User: The target is a LysM peptidoglycan-binding domain-containing protein from Chloroflexota.

Target sequence: MSKEAFDRQDHKTSKPKAGATVFKGSHTVKTGETLSQIAQEHYGSPDREKWMAIFEANKEVIGDNPSALKVGQVIRIPKL

Starting antibody Fv: VH: EVQLVESGGGLVKPGGSLRLSCAASGFTFSKYGMSWVRQTPEKRLEWVATISSEGSTTYFPDSVQGRFTISRDNAKNSLYLQMNSLRAEDTAVYYCARDIDSSGPGGDGSWGQGTTVTVSS VL: DIVMTQTPLSLSVTPGQPASISCKSSQSLLFDGEDNYLNWYLQKPGQSPQLLIYLASKRASGVPDRFSGSGSGTDFTLKISRVEAEDVGVYYCLQDFVYPETFGGGTKVEIK

This is the structural model for those sequences.
Amino acid sequence: MSKEAFDRQDHKTSKPKAGATVFKGSHTVKTGETLSQIAQEHYGSPDREKWMAIFEANKEVIGDNPSALKVGQVIRIPKL
Amino acid sequence: EVQLVESGGGLVKPGGSLRLSCAASGFTFSKYGMSWVRQTPEKRLEWVATISSEGSTTYFPDSVQGRFTISRDNAKNSLYLQMNSLRAEDTAVYYCARDIDSSGPGGDGSWGQGTTVTVSS
Amino acid sequence: DIVMTQTPLSLSVTPGQPASISCKSSQSLLFDGEDNYLNWYLQKPGQSPQLLIYLASKRASGVPDRFSGSGSGTDFTLKISRVEAEDVGVYYCLQDFVYPETFGGGTKVEIK
């Protein structure tokens, strides 16, 4: 498991990433898809806990807004 | 009846450590994510940590990242907060809370009664 | 981080009169055009905070219908249609849309 040494350069330790960095696959965002629907597909649950895990593991791709998915984005699905 | 009971607070010097516990009853503990929230002496509420229902993911604000660890034991219906390298600004009442899911709070949304942590020289 | 701004800081209300509290977020809390991840809590004197409203407008179990939440995106309101003595305390909004979850600064409600 990687340590938190790579964080924000402010001498605080980095916050842990959701999903502990193990991934089980990828998902290419389709027209009209939401994070909750993707969570339903890969985890069987659309609950906030599940879509938040996807969001936090893919913030570099998605950005800061969980509602701002774009068609064609490739996101990785963390193993929970 | 849903109950959350925090314990483990006390007086500690800066740089010290404390471990908080939260005993849960009256609901299926393993179904819910759990959080710690603290209330400062100025009455501000601050989120401190969250752990997923199965324990696989944890989240922290920058203010405690790397100093605090959250864990749970679903067999014992217990939630824990390990606090290391404590600072004066960590002084607060610490509450245990169930996370709200898409179907709601799973009850009346009650937090525990809180446990007081005082970090002072 | 999403900044949550509550107004007013305090409110003095004659019993039986309405009260209204505003909470504004620095970013939209609307998830996919459907749900606003905005919650309201009341902390009565000497007690821990208790949930009143979740998802901007849904009342938690046991919360009287004189409490209502409304708003979407960045602007949210908690209304008490007729304030009662038991409603005194500090009201807080919370966004749980993104981490870090953040609270408003609180609104103290008193009876005059």

Model: The structures and binding effects, however plausible, are computed predictions rather than measurements.

User: With each chain numbered sequentially and target residues unprefixed, what happens when H:Thr57 goes to Lys and H:Asp101 to Asn?

Model: H:Thr57 grazes Leu80, and H:Asp101 lies near the similarly charged Asp47. The pair is predicted to boost binding and becomes the incumbent, the design to beat. Lysine packs against Leu80, while asparagine removes a likely repulsion. Either could be responsible.

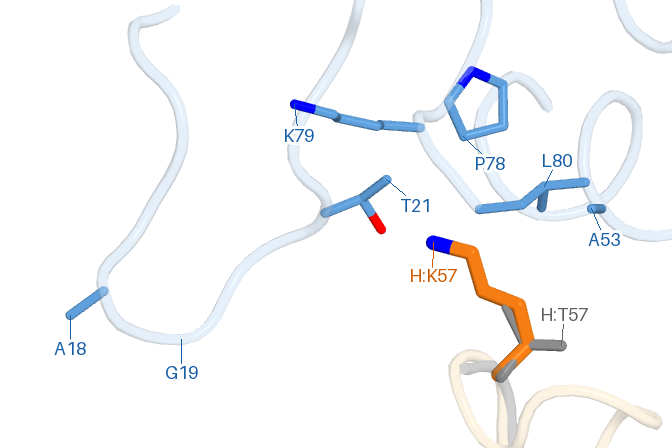
H:Thr57 to Lys near Leu80, with the old side chain gray, the new one orange and target residues blue. Here and below, any dashes link polar atoms that lie close in one sampled model; only those that persist from model to model count as bonds in the text.

User: What about L:Asp32 to Ser with L:Tyr99 to Phe?

Model: L:Asp32 touches Thr34 and bonds to Ser67 through its backbone. L:Tyr99 hydrogen-bonds to Arg48 and rests on Met52 and Glu56. This is a poorer predicted binder. Serine preserves the contacts, but phenylalanine lacks the hydroxyl for Arg48, a possible cause.

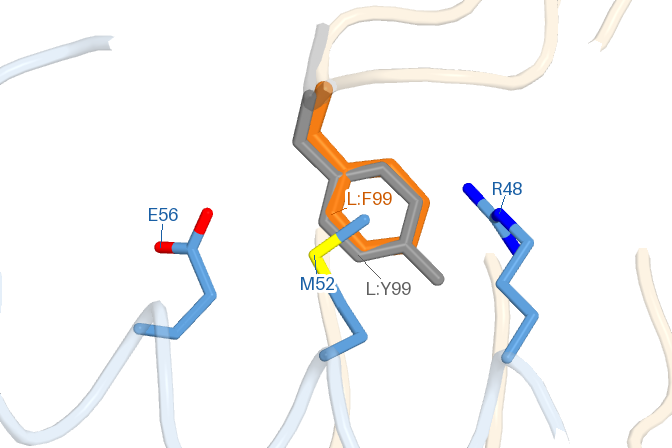
L:Tyr99 to Phe beside Arg48, Met52 and Glu56.

User: H:Ser56 to Ala, H:Ser103 to Asp and L:Leu30 to Ile?

Model: The serines contact Leu80 and Asp47 respectively, and L:Leu30's backbone bonds to Ser67. The combination is predicted to diminish binding. That backbone bond survives, but both serine contacts vanish and H:Lys57 leaves Leu80. Asp47 may also repel the new aspartate.

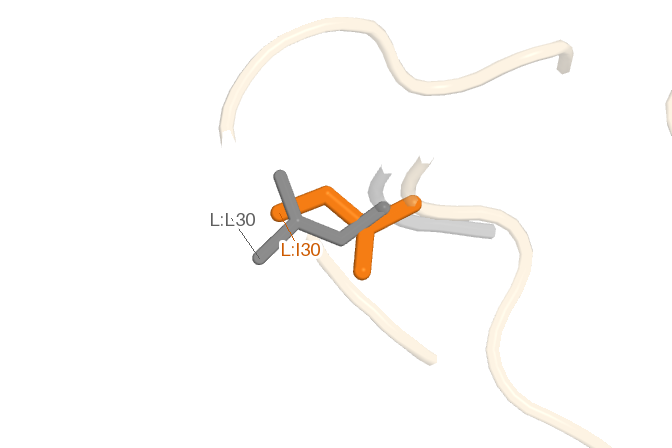
L:Leu30 to Ile, with no target residue near enough to draw.

User: L:Phe31 to Arg?

Model: This CDR-L1 ring nestles against Leu35, Ser36, Trp51 and Pro66. The mutant is far inferior by the score. Arginine keeps Trp51 and hydrogen-bonds to Ser36, but loses Leu35 and Pro66. A flexible, charged chain probably suits this largely hydrophobic patch poorly.

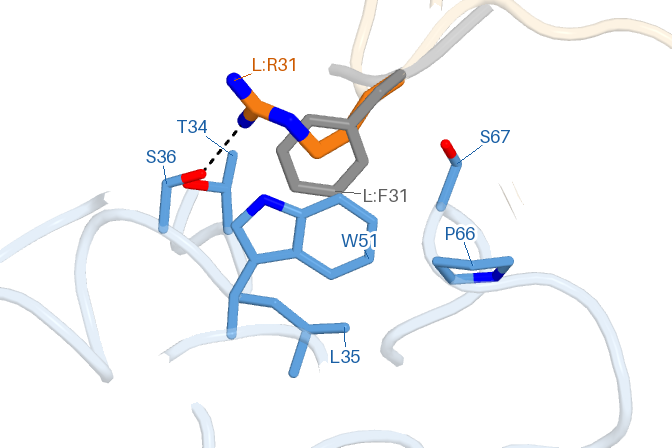
L:Phe31 to Arg among Leu35, Ser36, Trp51 and Pro66.

User: L:Asp32 to Tyr with L:Tyr99 to Arg?

Model: L:Asp32 meets Thr34 and Ser67, while L:Tyr99 meets Arg48, Met52 and Glu56. Together the mutations are predicted to diminish binding. The new tyrosine reaches Leu69 and bonds to the backbones of Leu35 and Pro66. However, arginine loses Glu56 and brings positive charge near Arg48, perhaps outweighing those gains.

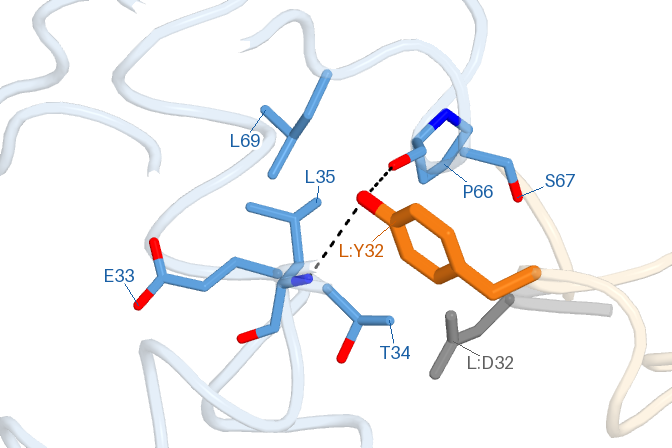
L:Asp32 to Tyr near Thr34, Pro66 and Leu69, with the old binder overlaid on the new pose.

User: H:Ser56 to Gly with L:Phe31 to Gln?

Model: H:Ser56 leans on Leu80, and L:Phe31 covers the patch around Trp51. The result is a poorer predicted binder. Both glycine and H:Lys57 lose Leu80. Glutamine bonds to Ser67 but retains only Trp51 from the ring's partners, so lost packing at either site could matter.

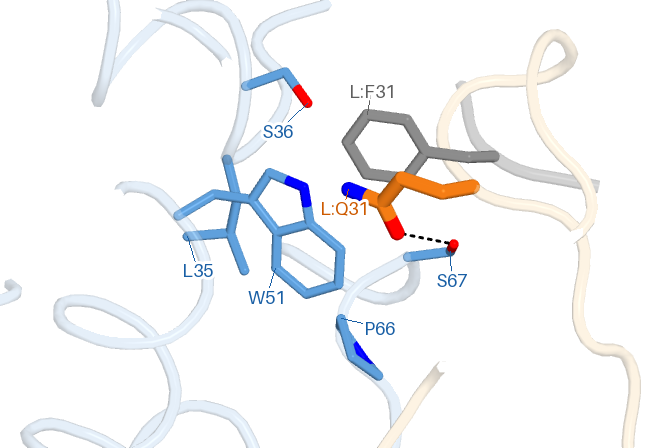
L:Phe31 to Gln near Trp51 and Ser67.

User: L:Asp32 to His alone?

Model: The aspartate has its Thr34 contact and backbone bond to Ser67. Histidine is superior by the score and joins the incumbent. It keeps both, packs on Ser67 and Leu69, and hydrogen-bonds to the backbones of Leu35 and Pro66. A ring with polar nitrogens seems well suited to packing and bonding at once.

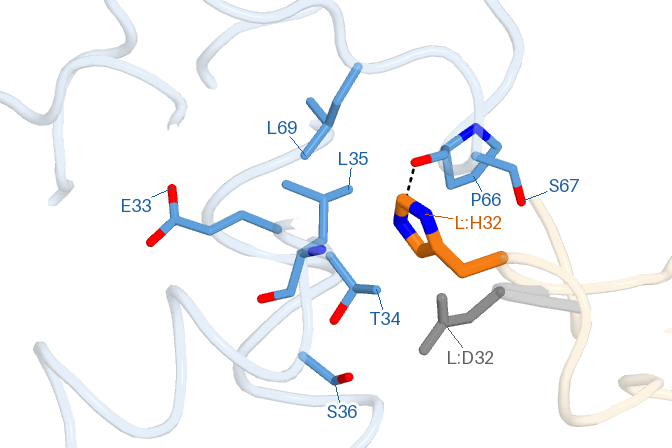
L:Asp32 to His among Thr34, Leu35, Pro66, Ser67 and Leu69.

User: H:Ser53 to Pro with H:Tyr59 to Phe?

Model: In CDR-H2, H:Ser53 bonds to Glu49 through backbone and side chain, and H:Tyr59 rests on Glu56. This step is predicted to diminish binding sharply. Phenylalanine keeps Glu56, but proline, lacking both amide hydrogen and hydroxyl, merely packs on Glu49. H:Ser52 and H:Lys57 also lose contact, making proline the likelier cause.

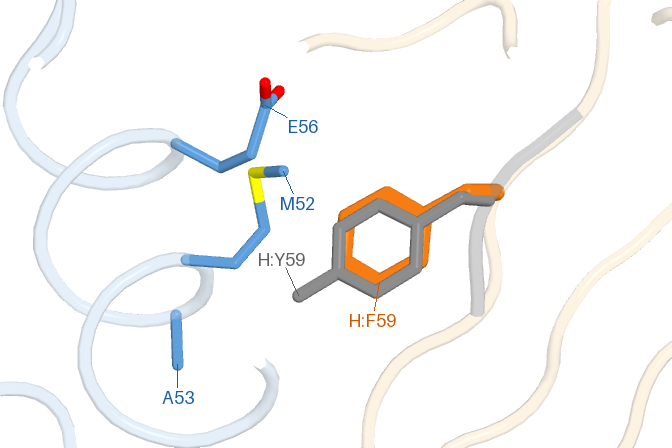
H:Tyr59 to Phe beside Met52, Ala53 and Glu56.

User: H:Glu54 to Ser, H:Ser102 to Tyr and L:Asp96 to Gln?

Model: H:Glu54 touches Leu80 and sits near the negative Glu49, H:Ser102 brushes Asp47, and L:Asp96 packs on Arg48 with a backbone bond. The trio makes a better predicted binder and the new incumbent. Serine removes a likely repulsion, tyrosine packs on Arg48 and bonds to Asp47 through its backbone, and glutamine preserves the old contacts. L:Tyr99 loses its Arg48 bond, evidently a tolerable loss here. No mutation can be credited individually.

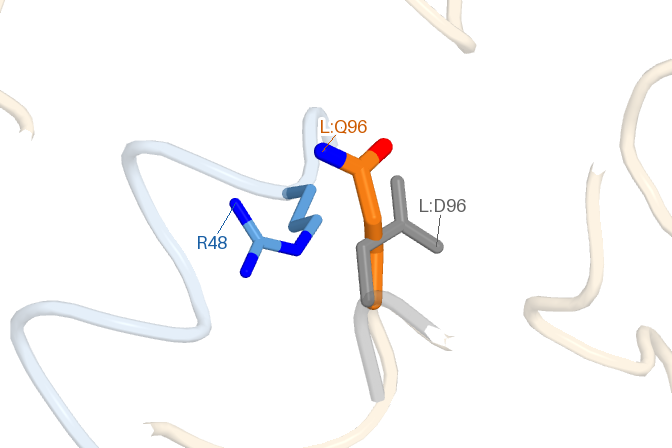
L:Asp96 to Gln beside Arg48.

User: L:Phe31 to Ile?

Model: The ring still spans Leu35, Ser36, Trp51 and Pro66. Isoleucine gives a much poorer predicted binder. It reaches only Trp51 and Pro66, and neighboring L:His32 loses Leu69 and its bonds to Leu35 and Pro66. Hydrophobicity alone seems insufficient without the ring's breadth.

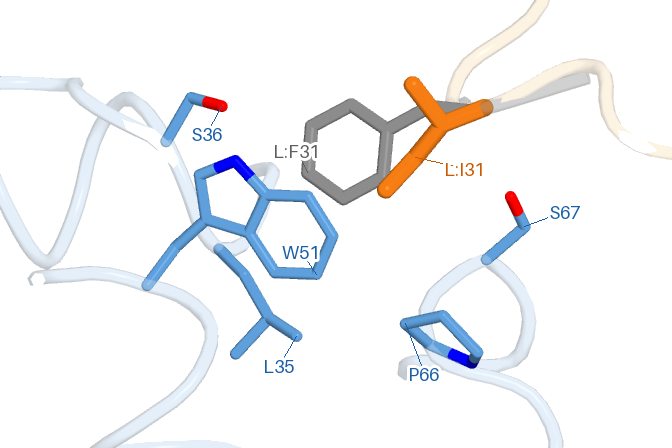
L:Phe31 to Ile near Leu35, Trp51 and Pro66.

User: L:His32 to Asn?

Model: Histidine lies on Thr34, Ser67 and Leu69 and bonds to the Leu35 and Pro66 backbones. The swap is inferior by the score. Asparagine adds a bond to Ser67 but misses Leu35, Pro66 and Leu69, probably because it is too small.

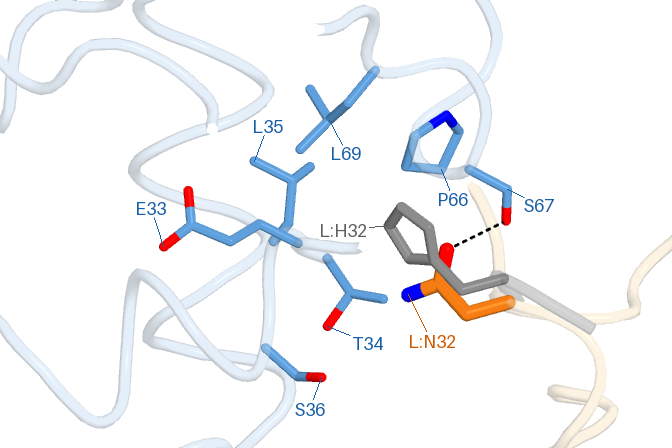
L:His32 to Asn near Thr34, Ser67 and Leu69.

User: H:Asn101 to Tyr with L:His32 to Glu?

Model: H:Asn101 skims Asp47, while L:His32 bridges Leu35 and Pro66. These mutations are predicted to diminish binding. Tyrosine packs on Arg48, but H:Tyr102 loses Asp47 and Arg48, suggesting crowding in CDR-H3. Glutamate bonds to Thr34, Leu35 and Ser36 while giving up Pro66 and Leu69.

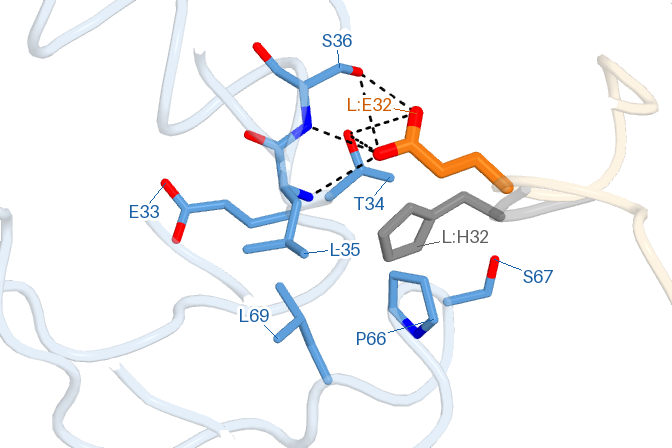
L:His32 to Glu near Thr34, Leu35 and Ser36.

User: L:Phe97 to Val?

Model: This CDR-L3 ring rests on Pro66. Predicted binding is essentially unchanged, and the incumbent stays. Valine only grazes Trp51, Met52 and Pro66, so the ring's packing apparently contributes little.

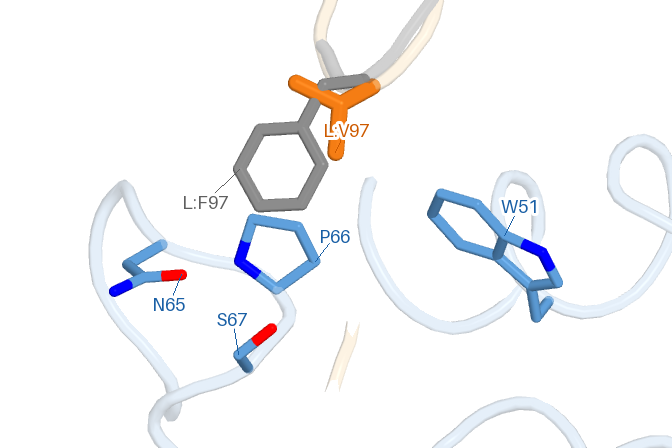
L:Phe97 to Val near Trp51 and Pro66.

User: L:Tyr37 to Val with L:Tyr99 to Trp?

Model: L:Tyr37 packs on Arg48 and Trp51 and hydrogen-bonds to the latter. L:Tyr99 lies against Arg48, Met52 and Glu56. The pair is far inferior by the score. Tryptophan keeps its partners, whereas short valine loses Trp51 and scarcely reaches Arg48, the more obvious explanation.

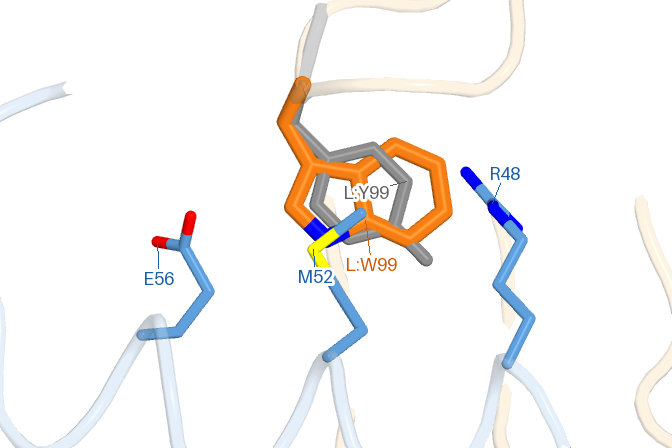
L:Tyr99 to Trp beside Arg48, Met52 and Glu56.

User: H:Gly33 to Glu with L:Phe31 to Gln?

Model: H:Gly33 lightly touches Glu49, and L:Phe31 fills its patch beside Trp51. This is a far poorer predicted binder. Glutamate forms a salt bridge with Arg48 but presses against the negative Glu49. Glutamine bonds to Ser36 yet loses Leu35 and Pro66, as do L:His32's hydrogen bonds. Both mutations may hurt.

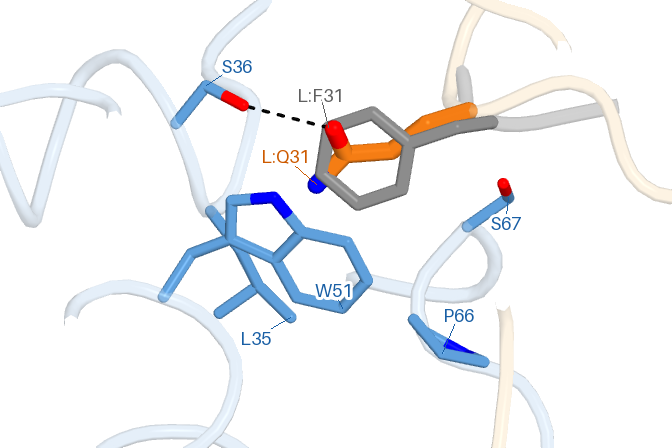
L:Phe31 to Gln near Ser36 and Trp51.

User: H:Ser103 to Asn with L:His32 to Glu?

Model: H:Ser103 touches Pro46 and Asp47, bonding to the latter through its backbone, and L:His32 reaches across to Pro66 and Leu69. The step is predicted to diminish binding. Asparagine keeps only Pro46, and glutamate again trades Pro66 and Leu69 for bonds around Ser36. Either loss could explain it.

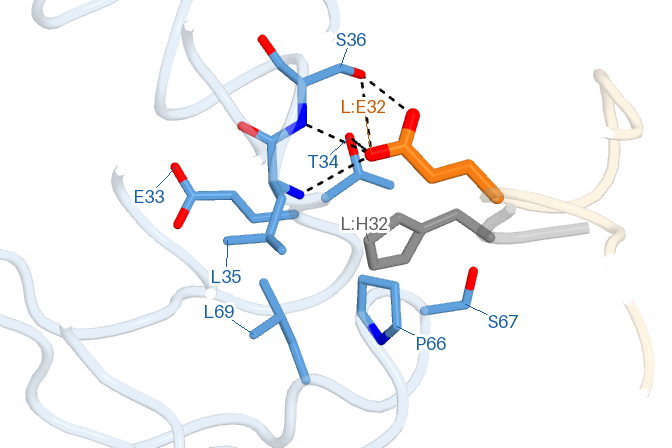
L:His32 to Glu near Thr34, Ser36 and Leu69.

User: L:His32 to Asp, L:Gln96 to Asp and L:Glu101 to Gln?

Model: L:His32 spans Leu35, Pro66 and Leu69, L:Gln96 contacts Arg48, and L:Glu101 forms a salt bridge with that arginine. The set is much inferior by the score. L:Asp32 loses those histidine contacts, and L:Gln101 disengages. L:Asp96 gains its own salt bridge to Arg48, which apparently cannot compensate.

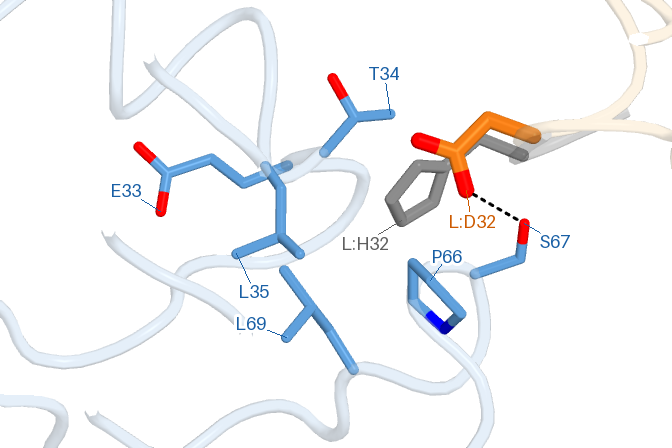
L:His32 to Asp near Thr34, Ser67 and Leu69.

User: Which design is best overall?

Model: The incumbent, a far better predicted binder than the start, with a confidently modelled interface. It carries H:Thr57 to Lys, H:Asp101 to Asn, L:Asp32 to His, H:Glu54 to Ser, H:Ser102 to Tyr and L:Asp96 to Gln.

Final sequence: VH: EVQLVESGGGLVKPGGSLRLSCAASGFTFSKYGMSWVRQTPEKRLEWVATISSSGSKTYFPDSVQGRFTISRDNAKNSLYLQMNSLRAEDTAVYYCARDINYSGPGGDGSWGQGTTVTVSS VL: DIVMTQTPLSLSVTPGQPASISCKSSQSLLFHGEDNYLNWYLQKPGQSPQLLIYLASKRASGVPDRFSGSGSGTDFTLKISRVEAEDVGVYYCLQQFVYPETFGGGTKVEIK

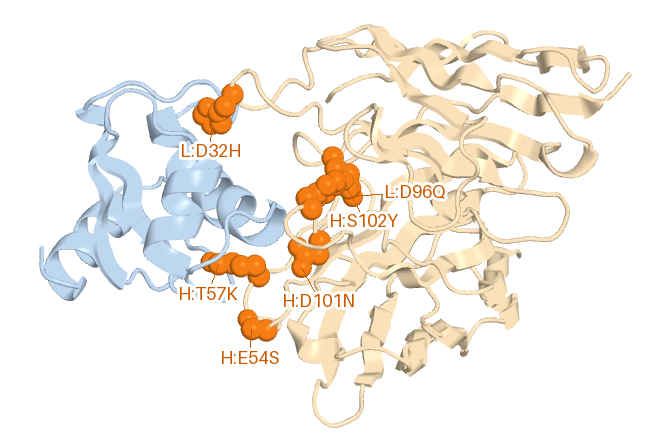
The final complex, with the target pale blue, the binder pale orange and mutated side chains as orange spheres.

User: What does this target want from a binder?

Model: The predictions most clearly favor a broad aromatic ring at L:31, against Leu35, Trp51 and Pro66, and histidine at L:32, reaching Leu69 and the nearby target backbone. L:97 tolerates something smaller.

The remaining evidence comes from combined mutations. It favors surrounding Arg48 with tyrosines at L:37, L:99 and H:102 and a salt bridge from L:Glu101. Small serines at H:53 and H:103 suit Glu49 and Asp47, while H:Lys57 covers Leu80.

The predictions argue against heavy-chain acids near Asp47 and Glu49, positive charge beside Arg48, proline at H:53, and giving up the rings at L:31, L:32 or L:37.